Biochemist: Which surface of the target does this nanobody cover? The target is a bacterial protein annotated as "RNA signal recognition particle 4.5S RNA".

Target sequence: MTYIDGYLAPVPAHKREAYIALGKKTGAVLMEYGALRIVESWIDDESGDDSQFHAEDARGDLENRTDGMVTTFAQAMRTQGDEGVVFSWVEWPDKETRDRGLAAAMADPRMQVNDEEGAFDGKRLIASGFTPILEF

Starting nanobody: EVQLVESGGGVVQPGGSLRLSCAASGSISDMHRPAWYRQAPGKQRELVALIFYHIGTYSADSVKGRFTISRVNAKDTVYLQMNSLRPEDTALYYCYMLDFTEEPGDRYWGQGTLVTVSS

In silico complex, binder last:
């Protein structure tokens, strides 16, 4: 079973090409250090009504709430202005390879980002590792 | 221009050993992230082992402890040492490498070498 690192980041739309350029550079390094596949994807604001992702009883609960409930990645990231959301993941052969490979990759000078290469505020990146529990 | 050529496949009895070799032809200075994949009849191609950036190796759980990927110092030849072979290891074995001299990086596959494990 593979191991997955997942990422969410708010990225200004006018910085989308800078983000892609950065991803090509850093992605190549991760692949060299053992990653099997990397996907970087931009949020689709027209992907449908959020209610399409909730069962009927849960939709009723969401419609009746009076607090600021979060139901989308854009809301979770508190996007502002022209920001979109990048949803990304890195697939590794296993956790041992990921731990060794990611640590070595982060020490590689090619992973250093200068001010001109920056595409988003790094403090707003959120990430976790995942062990797949079901695959079809 | 660059070609990967596998050798060392053949027929072997259960419990036997084989050593597969993969040589790069052409002008290549380094094999970036070399790997071995295999494909058994009716199955999808699966990763068997890889070397990541000169610091470590990975082997799939199904072959861990039995198969070892390695390379020589010349950086143009990669091996797969296969010990304690089982009938389920019967497959076409492919050498694979990445080359990051160009973005997004070139991917190279060999033609494959057949390993048959039967009594």
């Amino acid at each position: 079973m593979t191991y997955i690192d997942g990422y969410l980041a708010p990225v200004p739309a006018h910085k989308r090409e800078a983000y892609i350029a950065l991803g090509k550079k850093t992605g190549a390094v991760l692949m060299e250090y053992g990653a099997l596949r990397i996907v970087e994807s931009w949020i689709d604001d027209e992907s449908g009504d959020d209610s399409q992702f909730h069962a009927e009883d849960a939709r009723g609960d969401l419609e009746n709430r009076t607090d600021g409930m979060v139901t989308t990645f854009a809301q979770a990231m508190r996007t502002q202005g022209d920001e979109g959301v990048v949803f990304s993941w890195v697939e590794w052969p296993d956790k041992e390879t990921r731990d060794r490979g990611l640590a070595a990759a982060m020490a590689d000078p090619r992973m250093q980002v200068n001010d001109e290469e920056g595409a988003f505020d790094g403090k707003r990146l959120i990430a976790s590792g995942f062990t797949p529990i079901l695959e079809f | 221009e660059v070609q990967l050529v596998e050798s060392g496949g053949g027929v072997v009895q259960p419990g036997g050993s084989l050593r597969l070799s993969c040589a790069a032809s052409g002008s290549i200075s380094d094999m970036h992230r070399p790997a071995w994949y295999r494909q058994a009849p009716g199955k999808q191609r699966e990763l068997v082992a890889l070397i990541f950036y000169h610091i470590g190796t990975y082997s799939a759980d199904s072959v861990k402890g039995r198969f070892t990927i390695s390379r020589v110092n010349a950086k143009d030849t990669v091996y797969l040492q296969m010990n304690s072979l089982r009938p389920e290891d019967t497959a076409l074995y492919y050498c694979y490498m990445l080359d990051f001299t160009e973005e997004p990086g070139d991917r190279y596959w060999g033609q494959g070498t057949l390993v048959t494990v039967s009594s």

Structural biologist: It covers two helical stretches and their adjoining loops, around target residues 28 to 36 and 93 to 101. Numbering runs sequentially along each chain, without an antibody scheme. The structures and effects on binding are all computed, so they are plausible guesses rather than measurements.

Biochemist: Each round starts from the best design so far, the parent sequence. What happens to affinity when G56I is introduced into the binder's CDR2?

Structural biologist: Predicted affinity falls sharply. G56 only grazes target R100, and with isoleucine there is no reliable placement of the binder. A branched side chain may crowd this spot, or the loop may need glycine's backbone freedom.

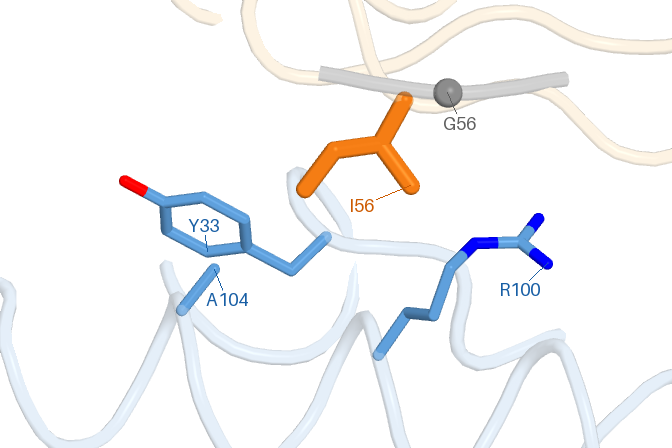
G56I with target Y33, R100 and A104, showing the old side chain in gray, the new one in orange and target residues in blue. Here and below, any dashes link polar atoms that lie close in one sampled model; only those that persist from model to model count as bonds in the text.

Biochemist: Does Y53W+T57R, also in CDR2, make the association less stable?

Structural biologist: Yes, it is predicted to be far less stable. Binder Y53 rests against target E32 and Y33 and shares a backbone hydrogen bond with E32, while T57 hardly reaches target R100. The variant has no dependable pose. Tryptophan's bulk or a positive charge near R100 could be responsible.

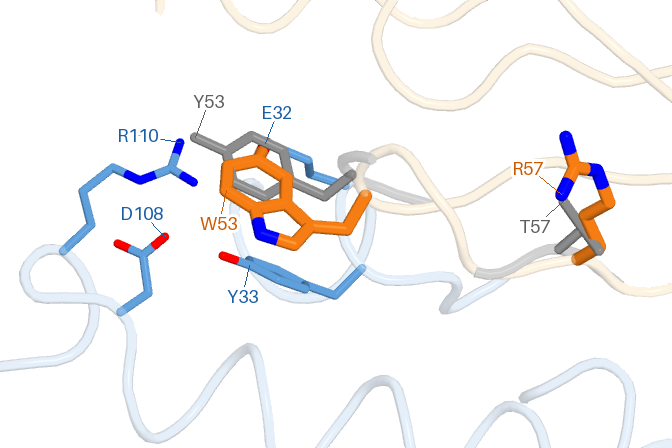
Y53W+T57R with target E32, Y33, D108 and R110.

Biochemist: Does F52L+F100D leave binding intact?

Structural biologist: No, it severely impairs modelled binding. F52 in CDR2 spans target Y33, G34, T97, R100 and G101, and F100 in CDR3 covers target A28, M31 and E32. Without both rings, no convincing complex emerges. Lost packing and an acid near E32 are plausible causes, but I cannot separate the replacements.

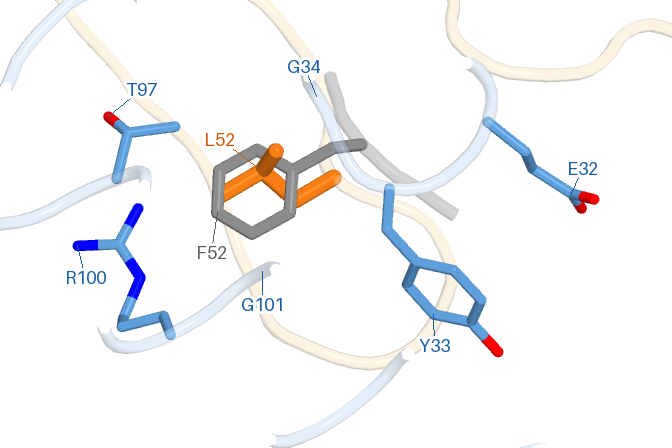
F52L with target Y33, G34, T97, R100 and G101.

Biochemist: How does affinity respond to G105V in CDR3?

Structural biologist: It is predicted to rise, and this becomes the parent sequence. Neither residue makes a consistent target contact in this comparison, so contacts do not explain the gain. Valine might restrict the loop's flexibility.

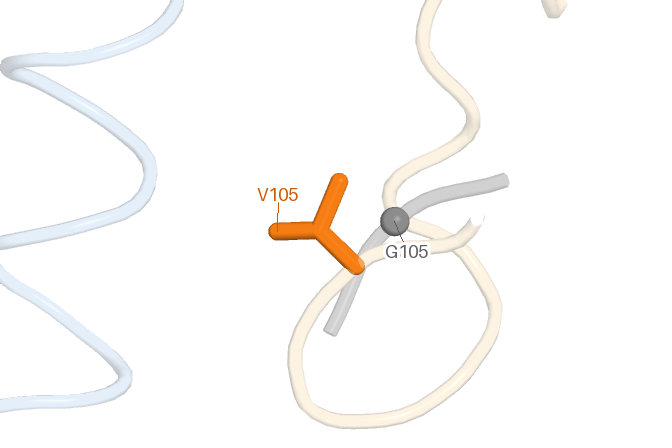
G105V, with no target residue near enough to be drawn.

Biochemist: Does F52W+G56T destabilize the complex?

Structural biologist: Yes, computed stability drops steeply. Binder F52 lies across both target helices and G56 sits at the edge of target R100, whereas the variant cannot be placed with confidence. Both replacements add bulk, perhaps more than CDR2 can accommodate here.

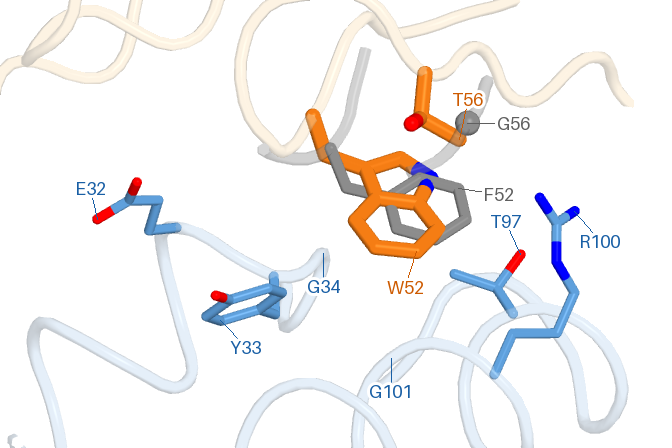
F52W+G56T with target Y33, G34, T97, R100 and G101.

Biochemist: Is binding preserved with Y53N+E103D?

Structural biologist: Yes, and predicted binding improves, so both replacements join G105V in the parent sequence. N53 still nestles against target E32 and Y33, and hydrogen bonds to both replace the backbone-to-backbone bond with E32. Binder H32 loses its hydrogen bond to E32. In CDR3, residue 103 only skims target K24 before and after. The contacts point toward position 53, but either replacement could contribute.

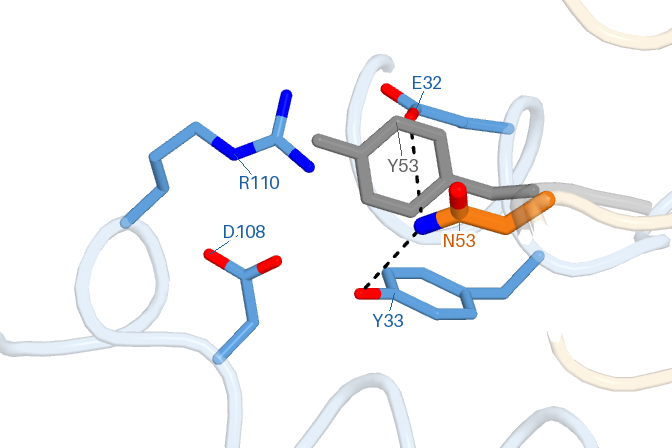
Y53N with target E32, Y33, D108 and R110.

Biochemist: What does M31R in the binder's CDR1 do to affinity?

Structural biologist: Modelled affinity falls. The methionine has no lasting target contact. Arginine forms a salt bridge with target E32 but also approaches the positive target R110. Meanwhile, binder R33 loses its packing against E32, and N53 loses its hydrogen bond and packing with target Y33. Repulsion and disturbed neighbours seem to outweigh the new ion pair.

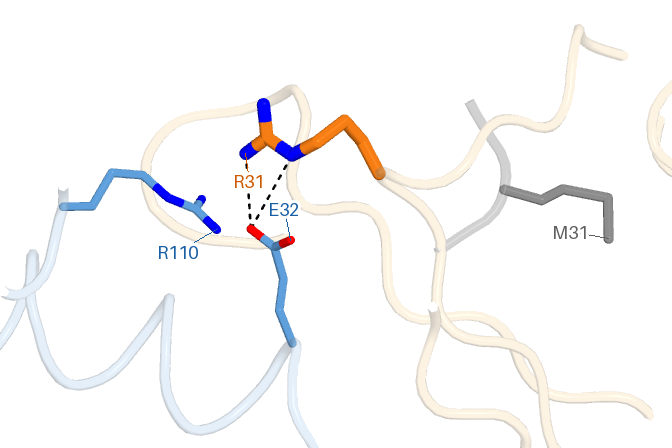
M31R with target E32 and R110, the old binder overlaid on the new pose.

Biochemist: Is the association less stable with R33A+F52A?

Structural biologist: Yes, the prediction is a less stable complex. R33 in CDR1 hydrogen bonds to the backbone of target M31 and A35 and leans on E32, whereas alanine merely brushes M31 and E32. Binder A52 keeps only target Y33 from phenylalanine's broad footprint. Both truncations remove interactions, though their shares of the loss are unknown.

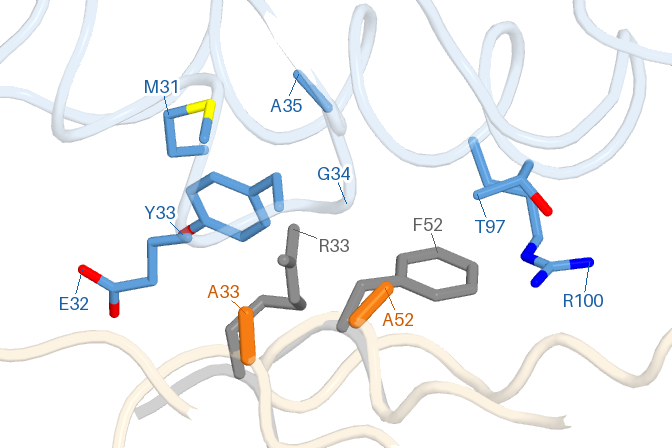
R33A+F52A with target M31, E32, Y33, G34, A35, T97 and R100.

Biochemist: Does binding hold up under L50G+V105P?

Structural biologist: No, it is predicted to suffer badly. L50 in CDR2 lightly touches target G34, L36 and P93, and glycine gives that up. Binder V105 rests on target A28 in the current parent, as does proline. CDR2 contacts also shift: F52 trades target Y33 and R100 for P93, N53 loses its hydrogen bond to Y33, and H54 and I55 pick up Y33 and G101 respectively. Leucine may buttress this loop, although proline could also strain CDR3.

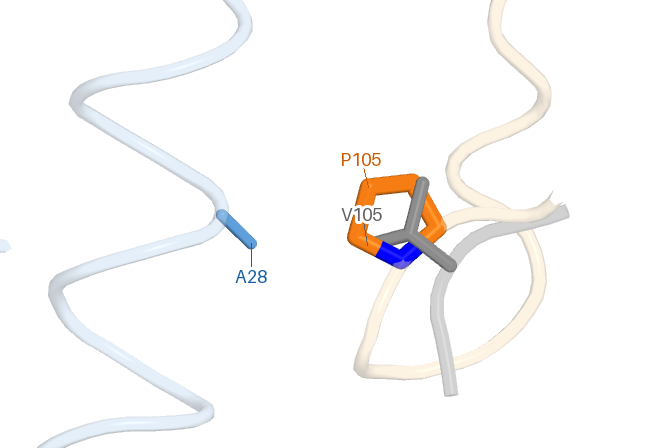
V105P with target A28.

Biochemist: What happens to affinity with I55L in CDR2?

Structural biologist: Computed affinity falls. Both residues contact target A104 and hydrogen bond through their backbone to target R100, but leucine loses the packing against target Y33. Since the two are isomers, the position of the branch probably matters.

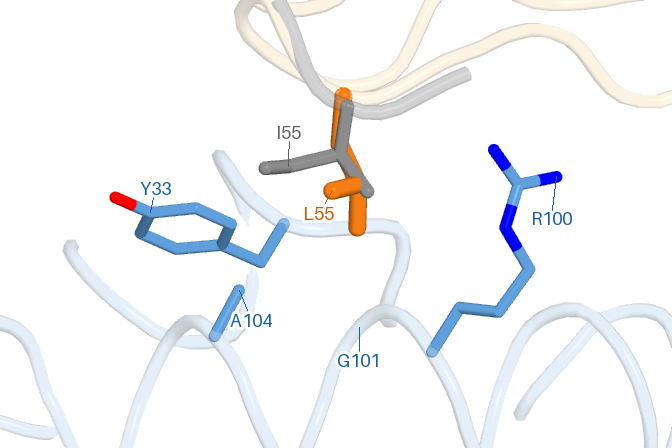
I55L with target Y33, R100, G101 and A104.

Biochemist: Does G56F loosen the association?

Structural biologist: Yes, it is expected to be less stable. Phenylalanine lies against target R100, which glycine scarcely reaches. However, binder I55 loses its backbone hydrogen bond to R100, and N53 its bond to target Y33. The added packing apparently comes at the expense of the loop's fit.

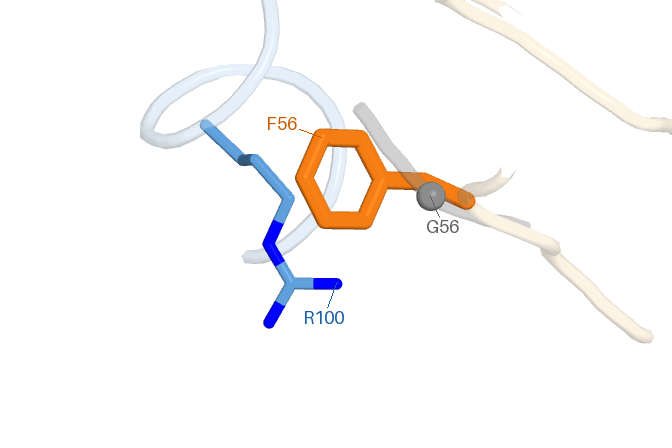
G56F with target R100.

Biochemist: Does H32G in CDR1 leave binding intact?

Structural biologist: No, it weakens predicted binding. In this parent, H32 makes only glancing contact with target E32, and glycine makes no steady contact. That small change explains little. Glycine may make the loop carrying binder R33 too mobile.

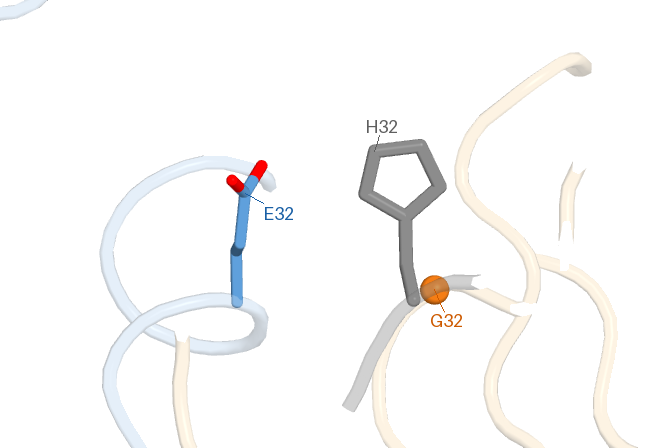
H32G with target E32.

Biochemist: Where does affinity go with F100Y?

Structural biologist: It falls a long way in the prediction. Tyrosine keeps the packing against target A28 and E32 and adds a hydrogen bond to E32, but loses target M31. Accommodating the hydroxyl may draw the ring away from that nonpolar contact.

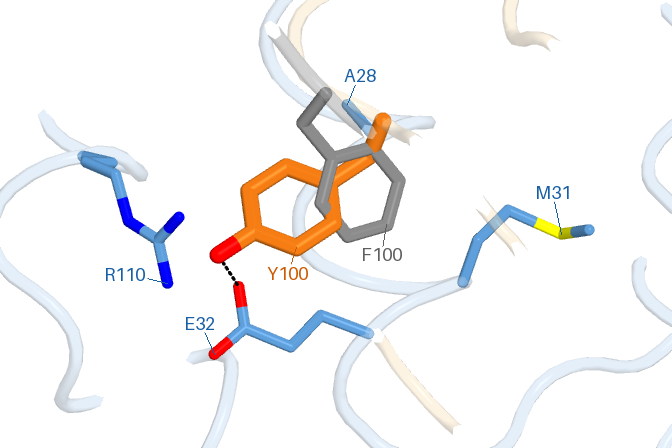
F100Y with target A28, M31, E32 and R110.

Biochemist: Does N53P make the complex less stable?

Structural biologist: Yes, much less stable, as modelled. N53 hydrogen bonds to target E32 and Y33, while the proline variant has no trustworthy pose. Proline lacks both a polar side chain and a backbone NH, and its ring may distort CDR2.

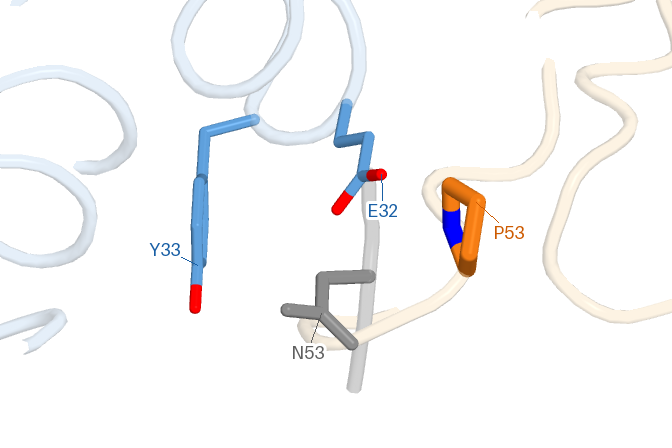
N53P with target E32 and Y33.

Biochemist: Is binding preserved with N53A?

Structural biologist: Yes, and it is predicted to improve, so A53 enters the parent sequence. Alanine still fits against target E32 and Y33. Asparagine's hydrogen bonds give way to the backbone-to-backbone bond with E32 seen with tyrosine, and binder H54 now settles against Y33. A small side chain may let the loop seat better.

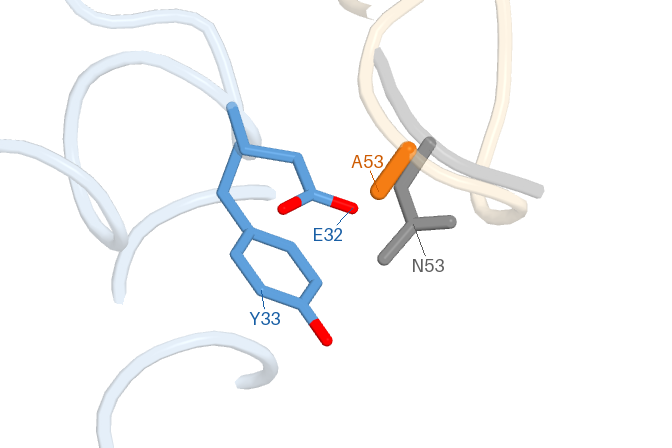
N53A with target E32 and Y33.

Biochemist: What happens to affinity with A53N+G56I?

Structural biologist: Predicted affinity drops sharply. In the parent, A53 bonds to the backbone of target E32 and G56 just reaches target R100, but the variant gives no credible complex. The previous parent has a defined pose with N53 and differs from this variant only by G56I, which implicates isoleucine in losing the pose, as in the first round.

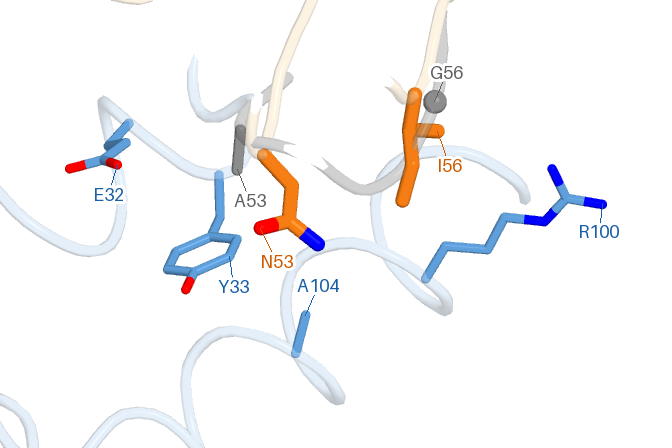
A53N+G56I with target E32, Y33, R100 and A104.

Biochemist: Which design comes out best overall?

Structural biologist: The one carrying Y53A+E103D+G105V relative to the start. Its predicted binding is far better, with moderate confidence in the modelled interface.

Final nanobody: EVQLVESGGGVVQPGGSLRLSCAASGSISDMHRPAWYRQAPGKQRELVALIFAHIGTYSADSVKGRFTISRVNAKDTVYLQMNSLRPEDTALYYCYMLDFTEDPVDRYWGQGTLVTVSS

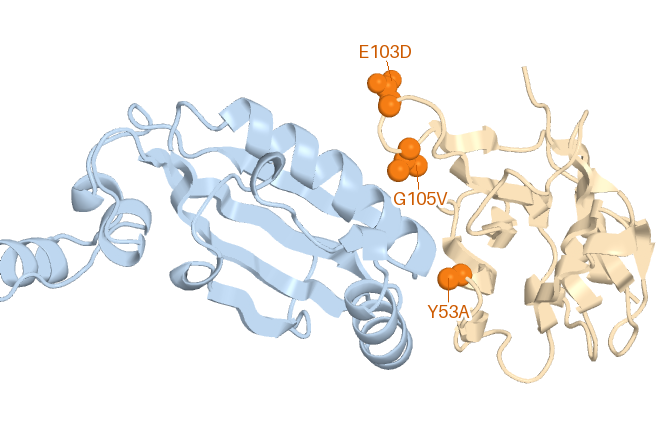
The whole final complex, with the target in pale blue, the binder in pale orange and side chains that differ from the start as orange spheres.

Biochemist: So what does this target want from a binder?

Structural biologist: The predictions favor closely fitted nonpolar side chains combined with hydrogen bonds involving backbone. In CDR2, that means F52 across both target helices, a small alanine at 53 with its backbone paired to target E32, and isoleucine at 55 against target Y33, R100 and A104. Position 56 does best as glycine among the residues tried.

In CDR3, they favor phenylalanine at 100 and valine at 105, both over target A28 and M31 in the final model. The long arginine at binder position 33 reaches the backbone of target M31 and A35. Binder L47, Y58 and L98 add packing but are untested.

The predictions argue against bulk at binder position 56, proline at 53, leucine at 55 and glycine at 32. Every replacement of F52 also fares worse, though always alongside another change. New polar contacts to target E32 deserve caution: binder R31 and Y100 each gain one, yet both lose existing packing and lower the predicted affinity.